The target is the large ribosomal subunit protein uL22, and the binder is a nanobody. The site is a largely helical patch of hydrophobic side chains, bordered by a positively charged loop.

Target sequence: MSKVLIVAKGMGLKSTPSKLNLVADLIRGKDVSVAMMYLKFCRKKSAGYISKVLKSAVANAQANYNIDLDNLYVKEVLVGKSFSLRRIHARARGKACRVYKHYGNVIIKLFERI

Starting nanobody: QVQLVESGGGLVQAGGSLRLSCAASGFLGDNNLFHWYRQAPGKEREWVAAILTGDGSTHYADSVKGRFTISRDNAKNTVYLQMNSLKPEDTAVYYCNVLIQRDDGGIDDYWGQGTQVTVSS

A model of the two together, with the target as the first chain:
């Protein structure tokens, strides 16, 4: 008995790790088919990013291992910080206002159900 | 706020058919995720089927594929489960569930009271 681990990564996503993690929570532990429906239901921008990563993992599983989508489940979704971009906004007081733009990473791990 | 009422359950012989309805009242928005679940006595609740009302996409548990069809009537805020080729193992209380996304991004989860389906051999 051996399990096939399928991994897909989304790096440098234009969403904060906390926003990514809120959406990731919707799909942790779910069958892939159900997870895809949750991501289509969710209106958050992060759902689009996570959906693309999940679809990549599914495509790899089907192409490389010929695993039926109905036999895959979301084992792990790892969310982490990627980088932040500092933005400068001019202000009336003569000082720049710093605004941070945050980027996150998502790693999705799928297992085949036996 | 939102209420779900299941109907259409009953007693049927194996090989027969039933159509369940889940009528929703209250505010639903334009895209909701409906599920059918079932629970037999002494067993854990089992997911059966889902439909996304915005685009009509559906998904089914392996145990019911090809026999059950989930559908919607958005004008009536009603979701249906057409159950064909029924088997004794389909005997359960069937529950309707809906997920609704609030404007603040939160998700509300509503359940009906269930309808009994009994399939005799």
């Amino acid at each position: 008995m051996s399990k096939v681990l399928i991994v897909a990564k989304g790096m440098g996503l234009k969403s904060t790790p906390s926003k990514l993690n809120l959406v990731a929570d919707l799909i942790r532990g779910k069958d892939v088919s159900v997870a895809m429906m949750y991501l289509k239901f969710c209106r958050k921008k992060s759902a689009g990013y996570i959906s693309k990563v999940l679809k990549s993992a599914v495509a790899n599983a089907q192409a490389n291992y010929n695993i039926d989508l109905d036999n895959l489940y979301v084992k792990e979704v790892l969310v982490g910080k990627s980088f932040s971009l500092r933005r400068i906004h001019a202000r009336a007081r003569g000082k720049a206002c710093r605004v941070y733009k945050h980027y996150g990473n998502v790693i999705i791990k799928l297992f085949e159900r036996i | 706020q939102v209420q779900l009422v299941e109907s259409g359950g009953g007693l049927v012989q194996a090989g027969g058919s039933l159509r369940l309805s889940c009528a929703a009242s209250g505010f639903l928005g334009d895209n909701n995720l409906f599920h059918w679940y079932r629970q037999a006595p002494g067993k854990e609740r089992e997911w059966v089927a889902a439909i996304l009302t915005g685009d009509g996409s559906t998904h089914y548990a392996d145990s019911v594929k090809g026999r059950f069809t989930i559908s919607r009537d958005n004008a009536k805020n009603t979701v249906y489960l057409q159950m064909n080729s029924l088997k004794p193992e389909d005997t359960a209380v069937y529950y309707c569930n809906v997920l609704i996304q609030r404007d603040d991004g939160g998700i509300d989860d509503y359940w009906g009271q269930g309808t009994q389906v009994t399939v005799s051999s």

All structures and binding effects described here are inferred by computation, and none has been measured. Numbering runs sequentially along each chain, without an antibody scheme, and residues belong to the nanobody unless marked as the target's. Each round modifies the best design so far and is compared with it.

Round 1. Ala50 in CDR2 touches target Met37. In CDR3, Gln101 lies along target Phe41, Cys42 and Arg43, and Ile107 meets target Leu26 and Phe41. What happens with Ala50 to Tyr, Gln101 to Arg and Ile107 to Leu?

Prediction: The variant is predicted to bind far worse and is dropped. No reliable bound structure emerges, so contacts cannot explain the loss.

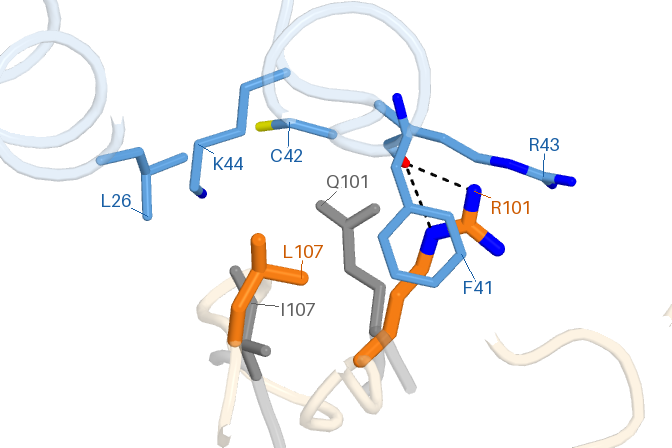
Gln101 to Arg and Ile107 to Leu near target Leu26, Phe41 and Arg43, with old side chains gray, new ones orange and target residues blue. Each close-up shows one of several predicted models, with close polar atoms joined by dashes; only those that persist from model to model count as bonds in the text.

Round 2. Leu99 in CDR3 rests on target Tyr38 and Phe41, and Ile107 on target Leu26 and Phe41. How do Leu99 to Val and Ile107 to Leu fare?

Prediction: Predicted affinity decreases sharply, and the starting design stays. Both substitutions are chemically mild, yet the nanobody can no longer be placed with confidence, leaving the cause unclear.

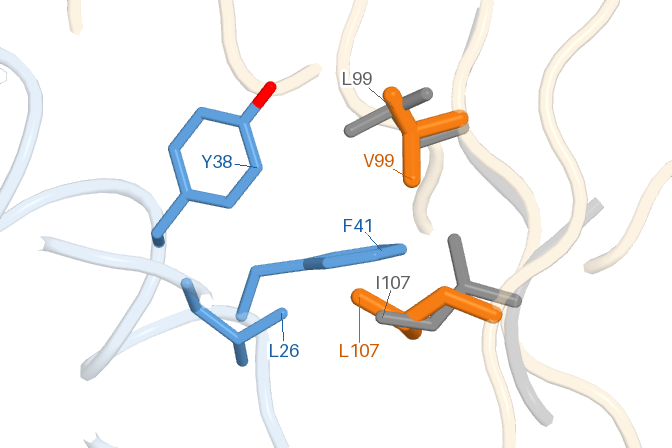
Leu99 to Val and Ile107 to Leu beside target Leu26, Tyr38 and Phe41.

Round 3. Leu33 in CDR1 shares target Tyr38 and Phe41 with Leu99. What follows from Leu33 to Met and Leu99 to Val?

Prediction: Predicted affinity is about unchanged, and the pair is not kept. Both residues still reach the two rings, and Met33 adds target Met37. Asn31 gains contacts with target Phe41 and Arg43, while His35 leaves target Tyr38, so gains and losses may cancel.

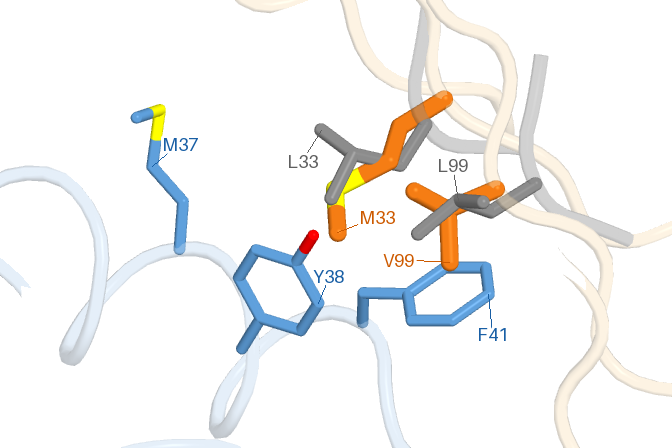
Leu33 to Met and Leu99 to Val with target Met37, Tyr38 and Phe41.

Round 4. His35 in CDR1 sits against target Tyr38, and Ala50 against target Met37. What do His35 to Leu and Ala50 to Tyr do?

Prediction: This design is predicted to bind more weakly and is set aside. The new residues keep the same partners, but the nanobody shifts, breaking salt bridges from Asp30 to target Arg43 and from Asp55 to target Lys40. Accommodating the bulky tyrosine in this setting may force the move.

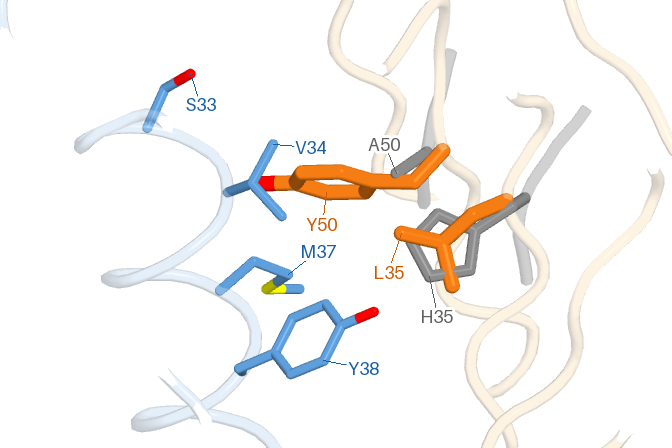
His35 to Leu and Ala50 to Tyr near target Val34, Met37 and Tyr38.

Round 5. Leu99, Gln101 and Ile107 all contact target Phe41, and Gln101 hydrogen-bonds to the backbone of target Arg43. What comes of Leu99 to Val, Gln101 to Arg and Ile107 to Leu?

Prediction: The calculation disfavors the set, so the starting design remains. Val99 and Leu107 preserve the packing, and Arg101 bonds to the backbone of target Phe41. However, its positive charge approaches target Arg43, which loses its salt bridge with Asp30, a plausible electrostatic cost.

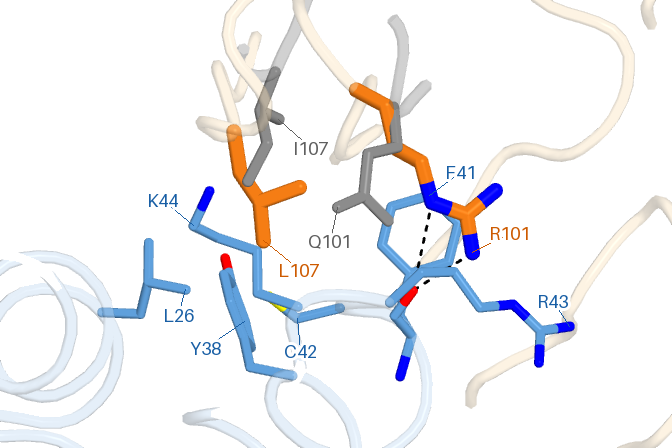
Gln101 to Arg and Ile107 to Leu with target Leu26, Tyr38, Phe41 and Arg43.

Round 6. Leu33 contacts target Tyr38 and Phe41, while target Met37 meets Ala50 and is grazed by Thr58 in CDR2. What results from Leu33 to Ser, Ala50 to Leu and Thr58 to Arg?

Prediction: The variant is predicted to bind much more weakly and is discarded. There is no dependable structure to inspect. A small, polar serine may cover the aromatic rings poorly, but the three effects cannot be separated.

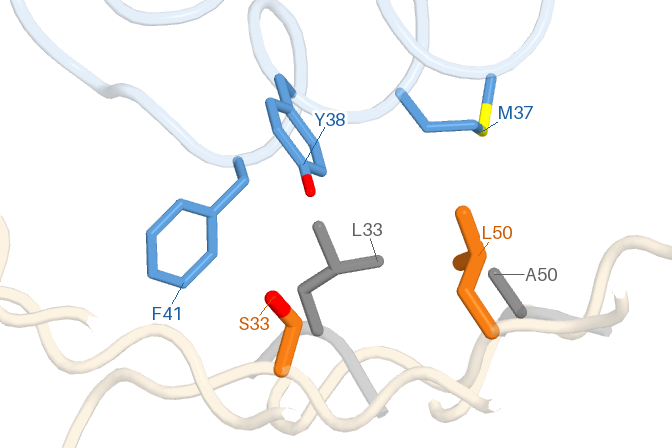
Leu33 to Ser and Ala50 to Leu beside target Met37, Tyr38 and Phe41.

Round 7. His35 and Leu99 both press on target Tyr38, and Leu99 also on target Phe41. How does His35 to Leu combine with Leu99 to Val?

Prediction: Predicted affinity increases, and both substitutions are carried forward. Val99 holds both rings, while Leu35 only brushes target Val34. Framework Trp47 gains target Ser33 and Met37, although Gln101 loses its hydrogen bond. Each substitution has appeared in other combinations without benefit, so the two may jointly ease the fit around target Tyr38.

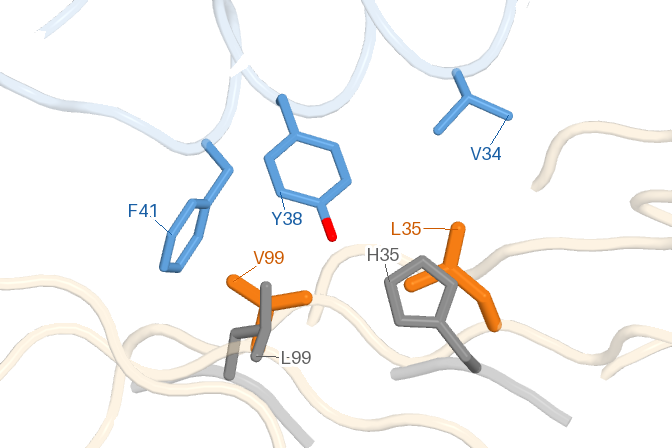
His35 to Leu and Leu99 to Val near target Val34, Tyr38 and Phe41.

Round 8. In CDR3, Ile100 skims target Phe41, and Gln101 now only grazes target Phe41, Arg43 and Lys44. What is the effect of Ile100 to Val and Gln101 to Arg?

Prediction: The design is predicted to bind worse and is not adopted. Arg101 bonds to the backbone of target Phe41 but sits near the like charge of target Arg43. Asp55 loses its salt bridge to target Lys40, and Gly105 its hydrogen bond to target Lys44, which may outweigh the gain.

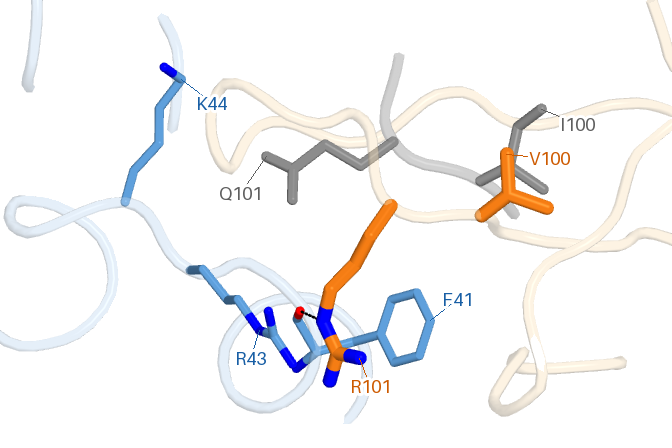
Ile100 to Val and Gln101 to Arg with target Phe41, Arg43 and Lys44.

Round 9. Gln101 has the same light contacts, and Ile107 leans on target Leu26 and Phe41. What about Gln101 to Arg with Ile107 to Leu?

Prediction: The calculation finds little difference, so the round 7 design stays. Arg101 behaves as in round 8, the same polar links disappear, and Leu107 keeps the isoleucine's partners. The contacts do not explain why this pair fares better than the previous one.

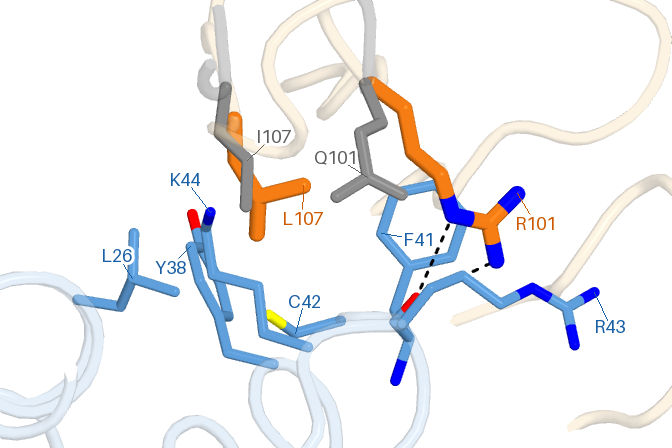
Gln101 to Arg and Ile107 to Leu beside target Leu26, Phe41 and Arg43.

Round 10. Asp55 in CDR2 forms a salt bridge with target Lys40, Val99 contacts target Tyr38 and Phe41, and Ile100 skims the latter. What happens with Asp55 to Gln, Val99 to Tyr and Ile100 to Met?

Prediction: These substitutions are strongly disfavored by the calculation and are dropped. Tyr99 keeps both rings and hydrogen-bonds to target Tyr38, Met100 stays peripheral, and Gln55 finds no stable partner. Losing the charge pair is a likely cost, and bulk at position 99 may be another.

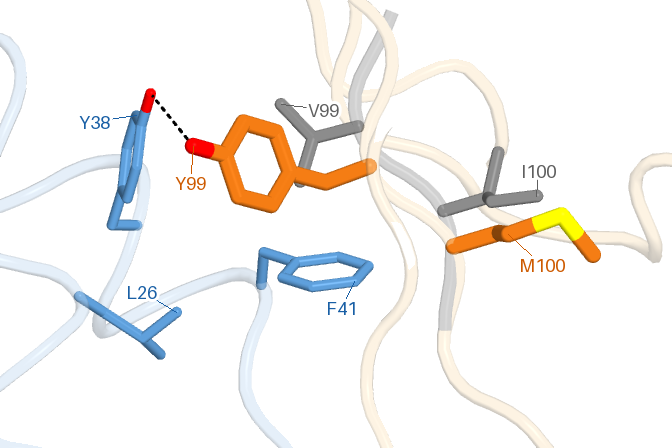
Val99 to Tyr and Ile100 to Met near target Leu26, Tyr38 and Phe41.

Round 11. Ala50 touches target Met37, Gln101 grazes the target's basic loop, and Ile107 meets target Leu26 and Phe41. How do Ala50 to Tyr, Gln101 to Arg and Ile107 to Leu fare in the round 7 design?

Prediction: The variant is predicted to bind more tightly and becomes the best design so far. Tyr50 lies on target Met37, joined by Leu52. Leu107 extends to target Tyr38 and Cys42, and Arg101 bonds to the backbone of target Phe41.

Only Tyr50 distinguishes this from round 9, suggesting that its broad ring improves packing on the helix. The same trio is heavily disfavored in round 1, so its computed benefit depends on Leu35, Val99 or both.

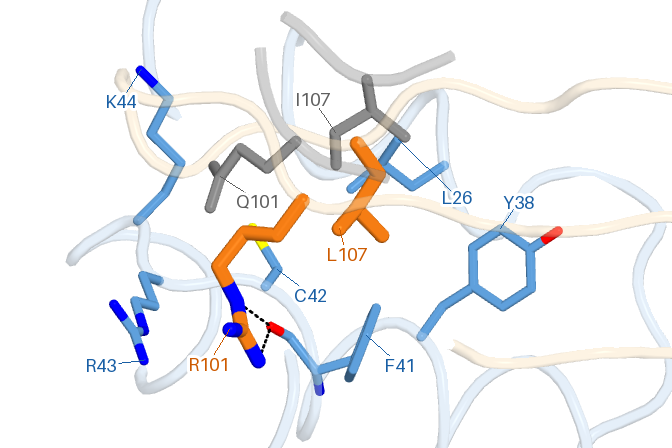
Gln101 to Arg and Ile107 to Leu with target Leu26, Tyr38, Phe41, Cys42 and Arg43.

Round 12. Tyr50 covers target Met37, and Leu107 nestles among target Leu26, Tyr38, Phe41 and Cys42. What follows from Tyr50 to Thr and Leu107 to Met?

Prediction: Predicted affinity decreases, and neither is kept. Thr50 still reaches target Met37, but Leu33 and Leu52 lose it, and Met107 misses target Tyr38. Thinner hydrophobic packing probably outweighs a new salt bridge from Glu44 to target Arg113.

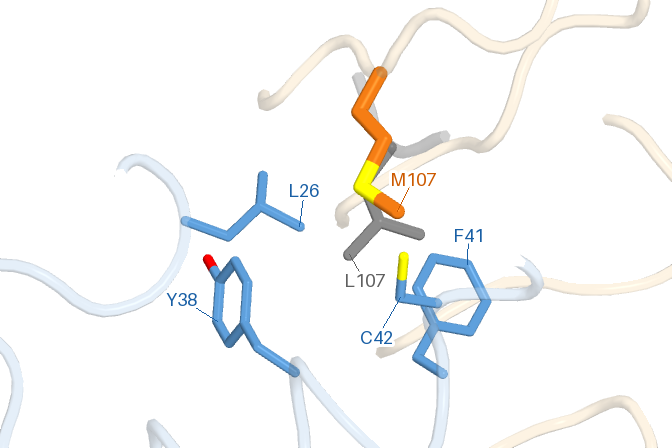
Leu107 to Met among target Leu26, Tyr38, Phe41 and Cys42.

Round 13. With Tyr50 on target Met37 and Leu107 in the same hydrophobic cluster, what do Tyr50 to Met and Leu107 to Trp do?

Prediction: The result is predicted to bind far worse, leaving the round 11 design in place. No trustworthy arrangement of the complex is found. Tryptophan may be too large here, though removing the Tyr50 ring could also matter.

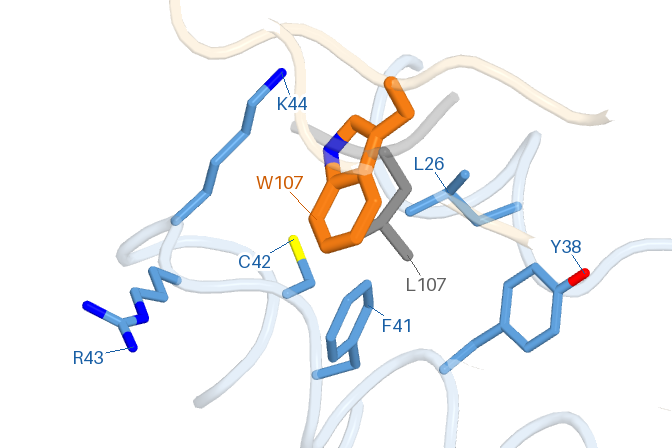
Leu107 to Trp near target Leu26, Tyr38, Phe41 and Cys42.

Round 14. Leu52 in CDR2 spans target Met37 and Phe41, and Leu107 contacts target Leu26, Tyr38, Phe41 and Cys42. What comes of Leu52 to Glu and Leu107 to Phe?

Prediction: Predicted affinity decreases steeply, and the pair is rejected. The bound structure is uncertain. Burying a carboxylate against nonpolar side chains is generally costly, and a rigid ring at position 107 might crowd its neighbors.

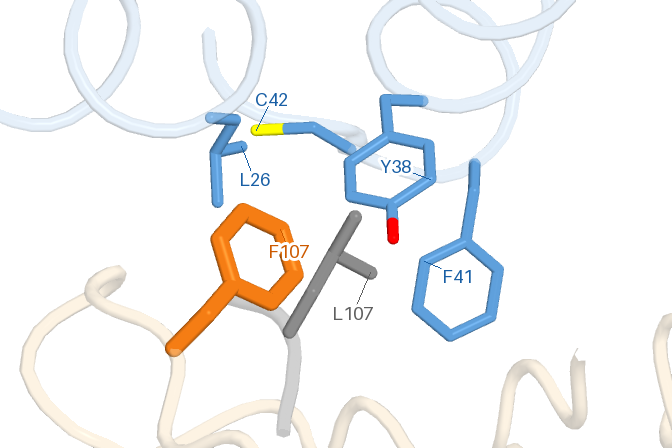
Leu107 to Phe beside target Leu26, Tyr38, Phe41 and Cys42.

Round 15. Gly29 in CDR1 has no lasting contact with the target, while Leu52 rests on target Met37 and Phe41. What results from Gly29 to Ser and Leu52 to Phe?

Prediction: This design is predicted to bind better, and both substitutions are retained. Phe52 keeps the leucine's partners, Ser29 lightly touches target Phe41, and Asp55 regains its salt bridge with target Lys40. The larger nonpolar face of Phe52 plausibly fits this surface better, but a contribution from Ser29 cannot be excluded.

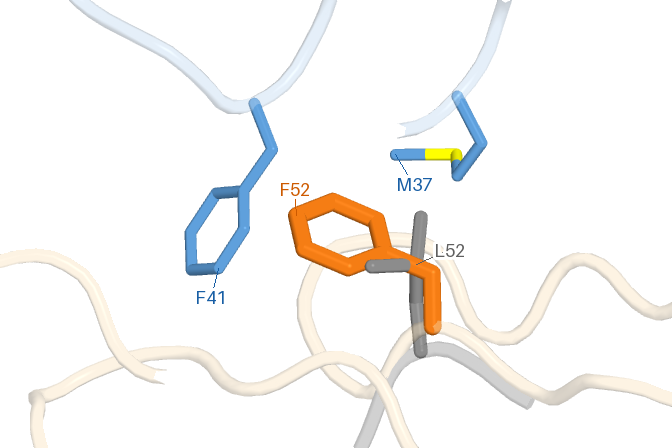
Leu52 to Phe with target Met37 and Phe41.

Round 16. Phe52 lies over target Met37 and Phe41, and Gly105 in CDR3 forms a backbone-to-backbone hydrogen bond with target Arg43. What is the effect of Phe52 to Asp and Gly105 to Arg?

Prediction: The calculation strongly disfavors the pair, which is dropped. Asp52 scarcely reaches target Phe41, and Arg105 only brushes target Lys44. Salt bridges from Asp55 to target Lys40 and from Asp104 to target Lys44 vanish. Both substitutions seem mismatched, placing an acid by a hydrophobic patch and a positive charge by a basic loop.

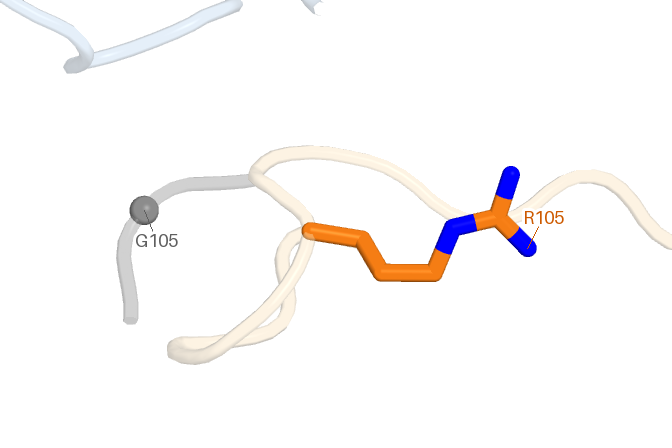
Gly105 to Arg, with the old binder laid onto the new pose and no target residue close enough to draw.

The best design overall comes from round 15 and is predicted to bind far better than the start, with a confidently modelled interface. It carries Gly29 to Ser, His35 to Leu, Ala50 to Tyr, Leu52 to Phe, Leu99 to Val, Gln101 to Arg and Ile107 to Leu.

Final sequence: QVQLVESGGGLVQAGGSLRLSCAASGFLSDNNLFLWYRQAPGKEREWVAYIFTGDGSTHYADSVKGRFTISRDNAKNTVYLQMNSLKPEDTAVYYCNVVIRRDDGGLDDYWGQGTQVTVSS

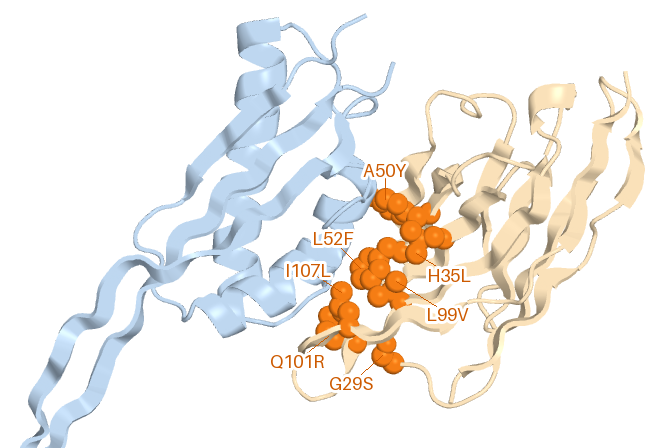
The final complex, with the target pale blue, the binder pale orange and side chains that differ from the start as orange spheres.

Against this target, the predictions favor a fitted hydrophobic surface over target Met37, Tyr38 and Phe41. Aromatic Tyr50 and Phe52 cover the methionine, while aliphatic Leu33, Val99 and Leu107 surround the two rings. Leu35 and Trp47 extend the patch to target Val34.

At the rim, the favored design offers acids to the target's lysines, pairing Asp55 with target Lys40 and Asp104 with target Lys44. Gly105 and Arg101 hydrogen-bond to the target backbone, although the arginine lies near target Arg43 and is favored only in combination.

The predictions disfavor combinations that put an acid at position 52, serine at 33, a large aromatic at 99 or 107, or arginine at 105, or that remove the charge at 55. None of these is tested alone, and context matters: substitutions disfavored in one design can be favored once the surrounding packing changes.